The target was a [ribosomal protein bS18]-alanine N-acetyltransferase from Clostridia, possibly a single domain of the full protein. Its site combined strands bearing acidic and aromatic side chains with two loops and the edge of a helix.

Target sequence: MQPEDVPAVAALEAACFSEPWSEQAFLDALKQPEALMMAAIGMGNNPMGYCGIYLSADEGEITNVAVRPDHRKKGIADAILTDVLSESQKRGARTIYLEVRESNLPAQKLYEKHGFVSCGIRKNFYRKPTEHAIVMSCDLTRRISE

The starting design was a helical minibinder of 85 residues: SLSVRERIQALFEEEYAEIREEVKEIGEANEEALDVLRSYKRAKRRMVGAASDDNPEMVEDAKEILANLQEEVAEVREEVAARNQ

A model of the two together, with the target as the first chain:
């Protein structure tokens, strides 16, 4: 993800989430060496999806995964997540963590397909609306390279 | 004066030292305590990233999320204390 991608990525974020990140938040993240921000860029430099992850020591923490609503085929999210997890492993991550809304079953199934398992619940972790989060983790040392 | 984002950042920074000390007292190998600390870090990134002067209600939302995370750390501490009787 490059700085010139940020306005379109922020618009995608706003279309996907009730509390979206700002353009400035994406620009600030791009300055952080621990942040890995990956975007799938389509025709005409249109971002089709993105994933942000923060890497520290042997752990990673996914912040956002988003795909354009009008490009609802699963292949984009699967491709981005595959690339982010592979790059994280190359950078020394052994375990990746995330939270997801308890009601977001499609996202939970996507993460399970990529090796994530539920490891806890965070009470009222989300707002607008208030909702519990499912905490999920992925052990990268057990992934089978494809 | 501070922006909404700066206020939320400050709230998380004030709470961070307390949460880390609680995790140290529980035991740095306790996975339940570490999971709460990981959730704290993700909540901070999510909320600071979403904050703008157009959504000032997020300051109170951040206080509620921090209170919930503190409660969860306290529950882990109590559970550990009960086992060590």
């Amino acid at each position: 993800m490059q700085p010139e991608d940020v306005p379109a990525v922020a618009a995608l974020e706003a279309a996907c989430f009730s509390e979206p990140w700002s353009e400035q938040a994406f620009l600030d993240a791009l300055k952080q060496p621990e942040a890995l921000m990956m975007a799938a860029i389509g025709m005409g430099n249109n971002p089709m999806g993105y994933c942000g992850i923060y890497l520290s020591a042997d752990e990673g923490e996914i912040t956002n995964v988003a795909v354009r609503p009008d490009h609802r085929k699963k292949g984009i999210a699967d491709a981005i997540l595959t690339d982010v997890l592979s790059e994280s492993q190359k950078r020394g991550a052994r375990t990746i963590y995330l939270e997801v809304r308890e009601s977001n079953l499609p996202a939970q199934k996507l993460y399970e397909k990529h090796g994530f398992v539920s490891c806890g619940i965070r009470k009222n972790f989300y707002r607008k609306p208030t909702e519990h989060a499912i905490v999920m983790s992925c052990d990268l040392t057990r992934r089978i390279s494809e | 004066s501070l922006s909404v984002r700066e206020r939320i950042q400050a709230l998380f920074e004030e709470e961070y030292a307390e949460i880390r000390e609680e995790v140290k007292e529980i035991g740095e190998a306790n996975e339940e305590a570490l999971d709460v600390l990981r959730s704290y870090k993700r909540a901070k990134r999510r909320m600071v990233g979403a904050a703008s002067d157009d959504n000032p209600e997020m300051v109170e939302d951040a206080k509620e999320i921090l209170a919930n995370l503190q409660e969860e750390v306290a529950e882990v501490r109590e559970e550990v204390a009960a086992r060590n009787q």

Nothing was tested at the bench, and structures and binding outcomes alike were predicted by a model.

At the start, the binder's second helix presented R38, R42 and R45 to the target's acidic strand residues E59, E99 and E61, and reached the target loop around W21. Its third helix set acidic side chains against the target's R122, R127 and K128, while R5 on its first helix paired with the target's D28. Each trial was built on the baseline, the best design so far, and compared with it.

Trial 1 changed V to D at position 36 and R to M at position 46. Our calculations indicated that the pair strongly disfavored complex formation. On the binder's second helix, V36 had only grazed the target's R122, but R46 had hydrogen-bonded to the target's W21 and F125 backbone and rested against F125 and Y126. Methionine lacks arginine's side-chain donors, a possible cause, though no reliable pose emerged to confirm it. Neither edit was kept.

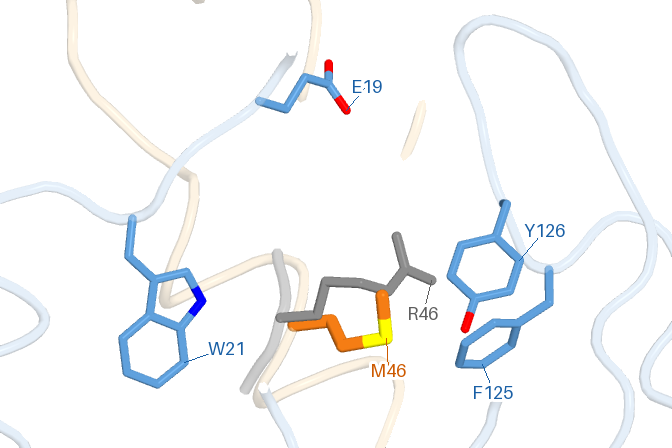
R to M at position 46 near the target's W21, F125 and Y126, with the old side chain gray, the new one orange and target residues blue. Here and below, any dashes link polar atoms that lie close in one sampled model; only those that persist from model to model count as bonds in the text.

Trial 2 combined R to W at position 46 with E to N at position 75. Their predicted effect was to weaken binding, and both were dropped. The complex could not be placed with confidence. Since the binder's E75, on the third helix, had merely brushed the target's K123, suspicion fell on exchanging a flexible, charged arginine for a rigid ring.

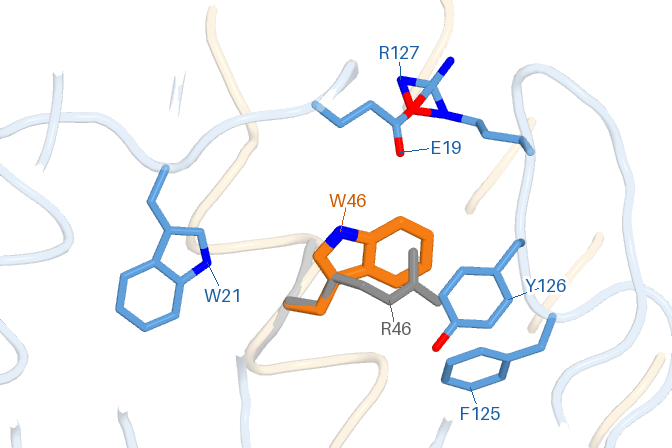
R to W at position 46, with the target's W21, F125, Y126 and R127.

Trial 3 made I to L at position 19 and V to D at position 36. The variant was expected to lose affinity and was set aside. The binder's position 19, on the first helix, had no lasting target contact either way. D36 formed a salt bridge with the target's R122, but the binder's E72 stopped packing against that arginine, I65 left the target's R127, and R46 lost its bond to the target's W21. The new charge pair may have come at the expense of the wider fit.

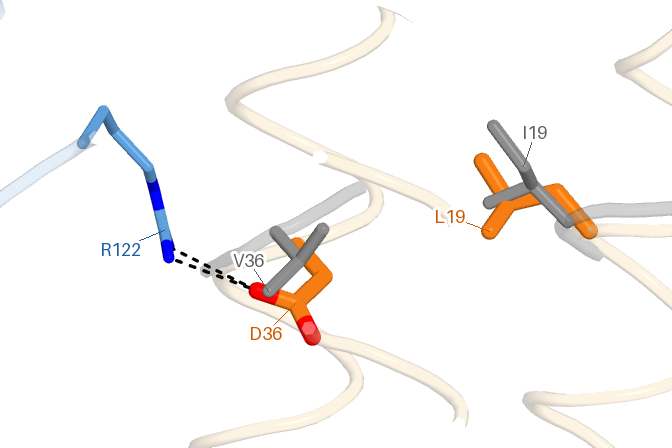
V to D at position 36 and I to L at position 19, with the target's R122.

Trial 4 examined E to R at position 64 and L to R at position 69. Predicted binding was diminished, so the baseline stood. On the binder's third helix, E64 had formed a salt bridge with the target's R127, and L69 had lain just within reach of the target's R122. No dependable pose remained, plausibly because both edits brought positive charge to an already basic loop.

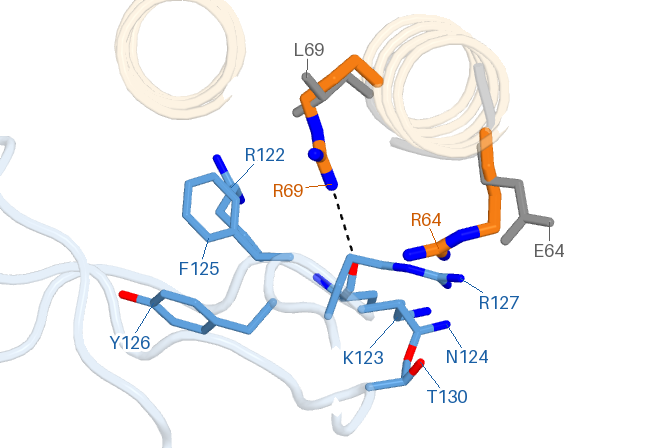
E to R at position 64 and L to R at position 69, with the target loop from R122 to R127.

Trial 5 changed only S to E at position 39. This seemed to diminish affinity in the model and was not retained. The binder's S39, on the second helix, had hydrogen-bonded to the target's E99 and R122. The variant had no credible pose, suggesting that the longer side chain did not fit where the small hydroxyl had.

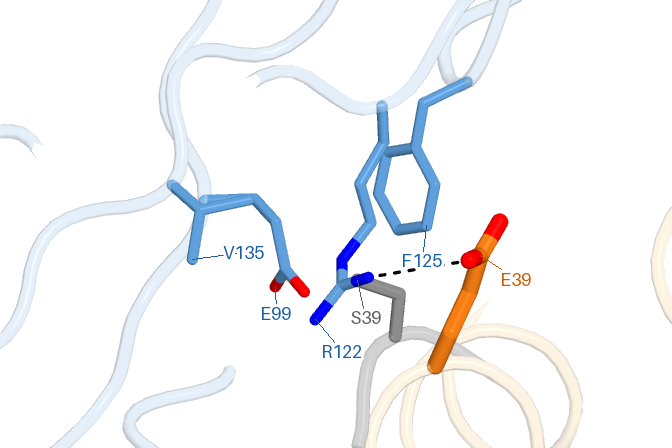
S to E at position 39, with the target's E99, R122 and F125.

Trial 6 paired R to K at position 42 with N to M at position 68. Our calculations indicated that this disfavored the complex, and it was discarded. The binder's R42 had lain against the target's E61 and E99, forming a salt bridge with the latter, whereas N68 had only skimmed the target's K123 and N124. Lysine preserves the charge but not arginine's broad, flat end, which may have mattered, although the pose was too uncertain to tell.

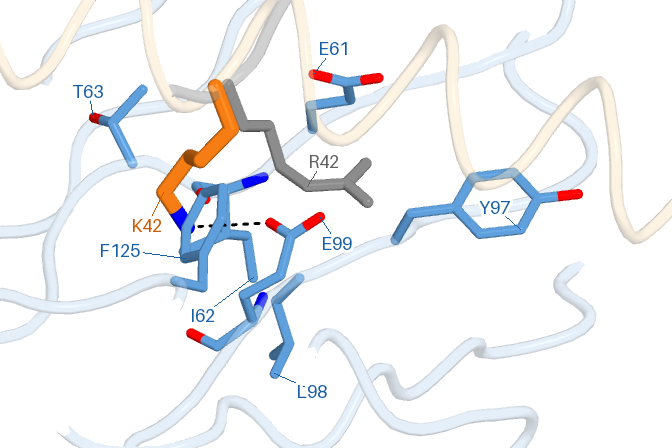
R to K at position 42, with the target's E61, Y97 and E99.

Trial 7 changed D to S at position 35. Its predicted effect was to strengthen binding, and S35 entered the baseline. On the binder's second helix, D35 had made only glancing contact with the target's Y97, C119 and R122. Serine hydrogen-bonded to R122, so a small neutral donor and acceptor apparently suited this spot better than a loosely engaged charge.

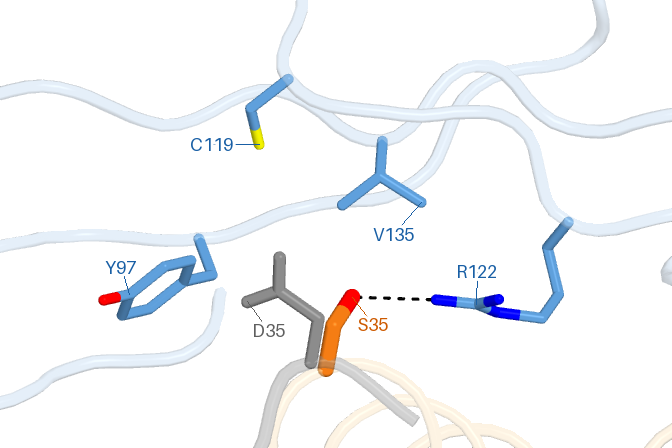
D to S at position 35, with the target's Y97, C119 and R122.

Trial 8 made A to K at position 43 and G to A at position 49, both on the second helix. The variant was expected to lose affinity and went no further. The binder's K43 kept contact with the target's F125 and added a hydrogen bond to its backbone. A49 leaned on the target's W21, but glycine's backbone-to-backbone bond with the target's S22 disappeared, as did the bond from the binder's R45 to W21. Even a methyl group may have prevented close approach to this loop.

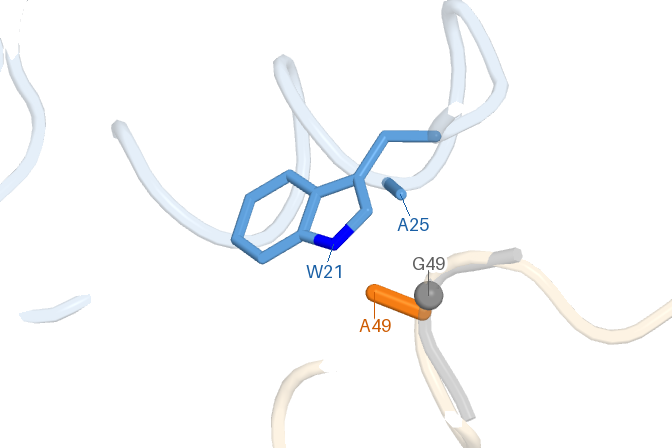
G to A at position 49, with the target's W21 and A25.

Trial 9 examined S to D at position 35 and S to K at position 39. Predicted binding was greatly diminished, and both serines stayed. Each had hydrogen-bonded to the target's R122, and the variant had no trustworthy pose. Because D35 had been compatible with a pose in the starting design, lysine was the likelier disruption. With the earlier glutamate result, this suggested that position 39 lacked room for a long side chain of either charge.

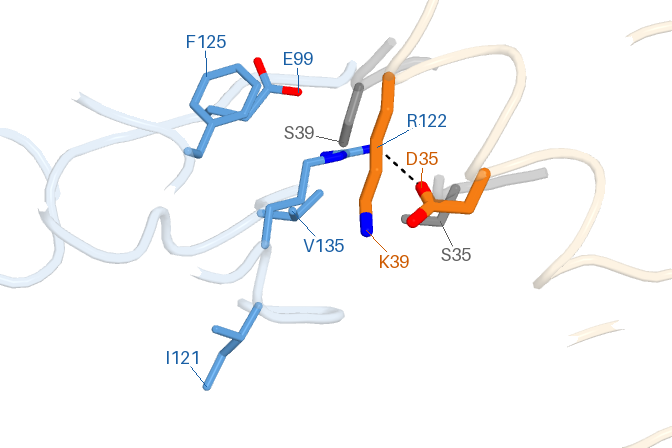
S to K at position 39 and S to D at position 35, with the target's E99, R122 and F125.

Trial 10 combined R to P at position 46 with E to D at position 57. In the model these seemed to diminish affinity sharply, and neither was kept. Proline could not supply arginine's side-chain bond to the target's F125 backbone and tends to strain helices. The shorter aspartate might also have missed the salt bridge from the binder's E57 to the target's K128. Without a reliable pose, these explanations could not be separated.

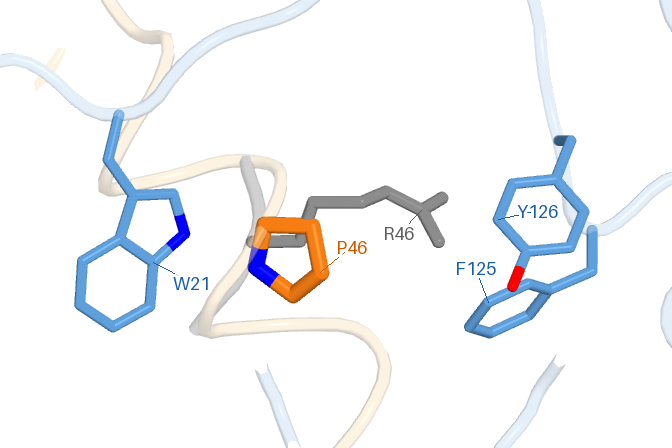
R to P at position 46, with the target's W21, F125 and Y126.

Trial 11 made I to L at position 8 and A to L at position 43. Our calculations indicated that the pair favored complex formation, and both were carried forward. The binder's position 8, on the first helix, made no consistent target contact. L43 met the target's F125 as alanine had, presumably covering more of the ring. Elsewhere the binder's R42 settled against the target's Y97 and N55 bonded to the target's K128, while E72 lost some of its contact. Leucine at 43 was the more obvious contributor but was not tested alone.

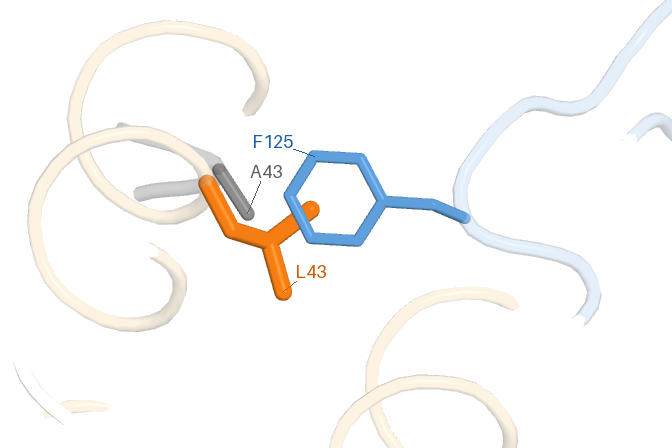
A to L at position 43, with the target's F125.

Trial 12 changed E to Q at position 72 and V to I at position 76, both on the third helix. Their predicted effect was to strengthen binding, and both joined the baseline. The binder's E72 had held a salt bridge with the target's R122. Q72 instead hydrogen-bonded to and packed against R122, and also bonded to the target's I121 backbone, perhaps because an amide can donate as well as accept. The binder's N68 and L69 came to rest on the target's K123 and R122, respectively. Position 76 stayed clear of the target, though an indirect contribution remained possible.

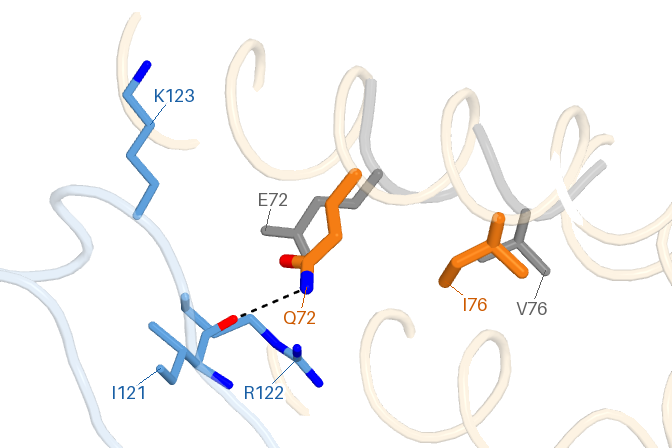
E to Q at position 72 and V to I at position 76, with the target's I121, R122 and K123.

Trial 13 paired R to W at position 45 with G to M at position 49. The variant was expected to lose much affinity and was dropped. The binder's W45 lay against the target's W21, Q32, Y54 and T63, and M49 against W21 and A25. However, the salt bridge from R45 to the target's E61 vanished, along with the backbone hydrogen bonds to the target's W21 and S22. Added nonpolar contact apparently could not replace those polar links.

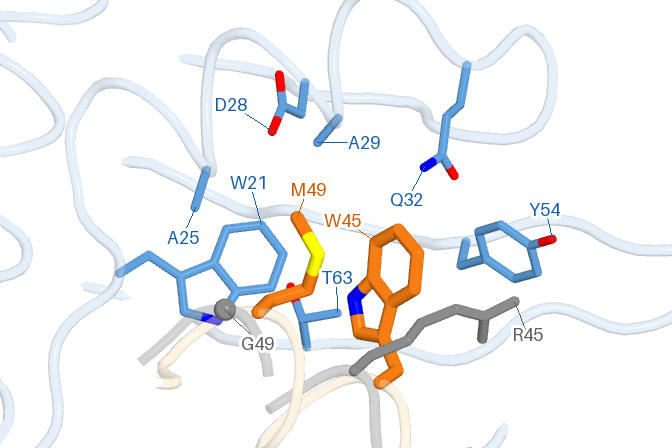
R to W at position 45 and G to M at position 49, with the target's W21, A25, Y54 and T63.

Trial 14 examined G to W at position 49 alone. Predicted binding was greatly diminished, so glycine stayed. The ring spread across the target's W21, A25, A29 and Q32, but the backbone bond to the target's S22 was lost, as was the bond from the binder's R45 to W21. Alanine and methionine had accompanied the same losses, supporting the inference that a side chain here held the helix away from the loop.

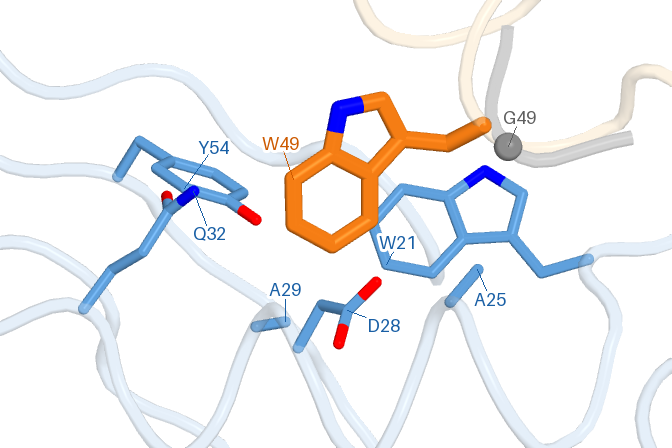
G to W at position 49, with the target's W21, A25, A29 and Q32.

Trial 15 changed S to F at position 39. This seemed to diminish modelled affinity severely and was rejected. The binder's serine had nestled against the target's R122 and F125 while bonding to E99 and R122, and phenylalanine left no convincing pose. Acidic, basic and aromatic replacements had now all fared poorly, consistent with a tight space suited to a small hydroxyl.

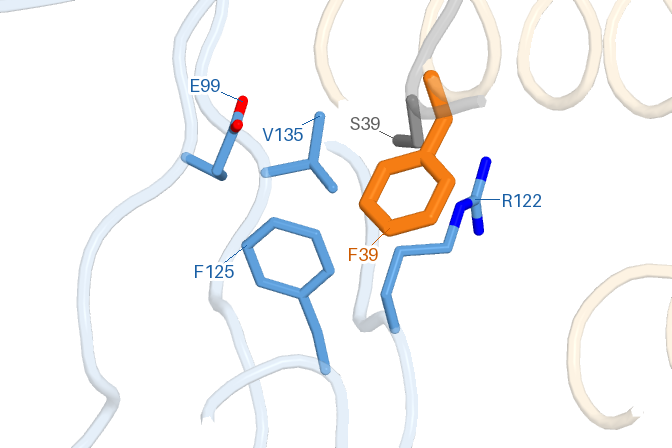
S to F at position 39, with the target's E99, R122 and F125.

Trial 16 made R to I at position 46 and L to Y at position 69. Our calculations indicated that these strongly disfavored the complex, and the baseline was unchanged. The binder's Y69 touched the target's R122 and F125 just as leucine had. I46 kept the backbone bond to the target's W21 and packed against F125, but lost arginine's bond to the F125 backbone and its contact with Y126. The binder's R45 also lost its links to the target's W21 and E61, with K41 taking up the E61 salt bridge. R46 may thus have helped position its neighbors.

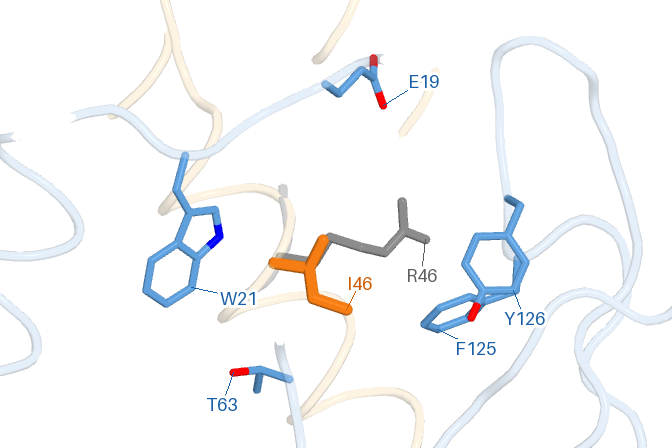
R to I at position 46, with the target's W21, F125 and Y126.

Trial 17 combined R to M at position 45 with R to P at position 46. Their predicted effect was to weaken binding greatly, and both were discarded. The binder's M45 only grazed the target, giving up the salt bridge to E61 and the packing against Y54. P46 kept a backbone bond to the target's W21 but no longer reached F125 or Y126, and the binder's G49 lost its bond to the target's S22. Removing both arginines appeared to loosen this end of the helix.

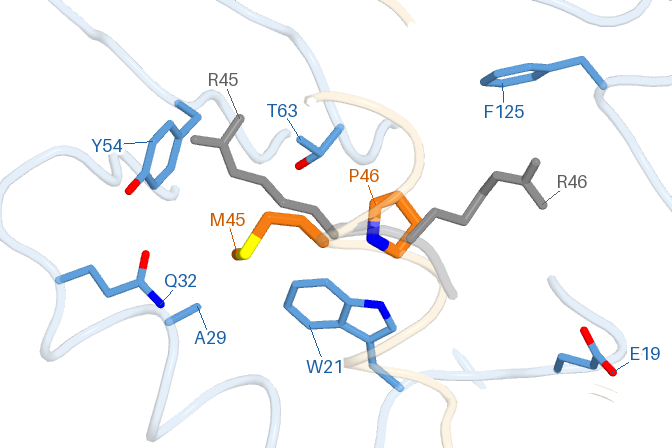
R to M at position 45 and R to P at position 46, with the target's W21, Y54 and F125.

Trial 18 changed R to Q at position 38 and E to R at position 57. The variant was expected to lose affinity and was not adopted. The binder's R38 had formed a salt bridge with the target's E59 and lain against Y97, whereas Q38 hardly reached the surface. R57 made no stable contact where glutamate had paired with the target's K128. Each edit removed a complementary charge, so either could have contributed.

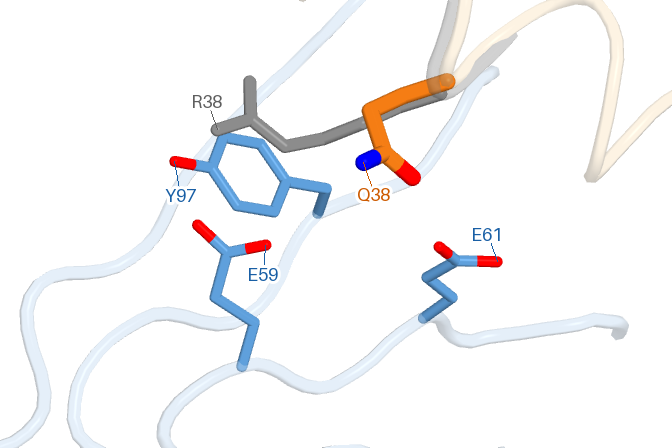
R to Q at position 38, with the target's E59, E61 and Y97.

The best design overall came from trial 12 and carried L8, S35, L43, Q72 and I76. It was predicted to bind far better than the start, with a confidently modelled interface.

Final sequence: SLSVRERLQALFEEEYAEIREEVKEIGEANEEALSVLRSYKRLKRRMVGAASDDNPEMVEDAKEILANLQEQVAEIREEVAARNQ

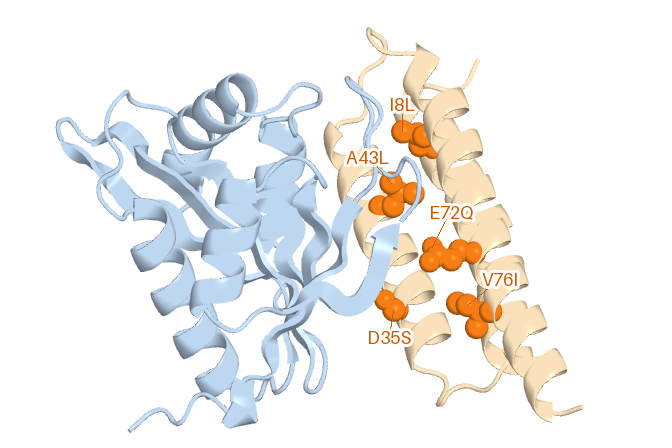
The whole final complex, with the target pale blue, the binder pale orange and side chains that differ from the start as orange spheres.

For this target, the predictions favored a second helix with arginines at binder positions 38, 42 and 45, facing the target's E59, E99 and E61, and another at 46 reaching the target's F125 backbone and Y126. They favored serines at 35 and 39 beside the target's R122, leucine at 43 against the target's F125, and glycine at 49 to let the backbone meet the target's S22. On the third helix, the preferred design had glutamates at 57 and 64 for the target's K128 and R127, nonpolar I65 and L69 against the target's F125, and glutamine at 72 for the target's I121 backbone and R122.

The predictions argued against larger side chains at 39 and 49, replacing the interface arginines, and aiming positive charge at the target's basic loop. Support was most direct at 35, 39 and 49, where single edits were tried, and the other preferences were inferred from paired edits and contacts. Extra packing or a new salt bridge did not improve predicted binding when it came with the loss of backbone hydrogen bonds to the target's W21 loop.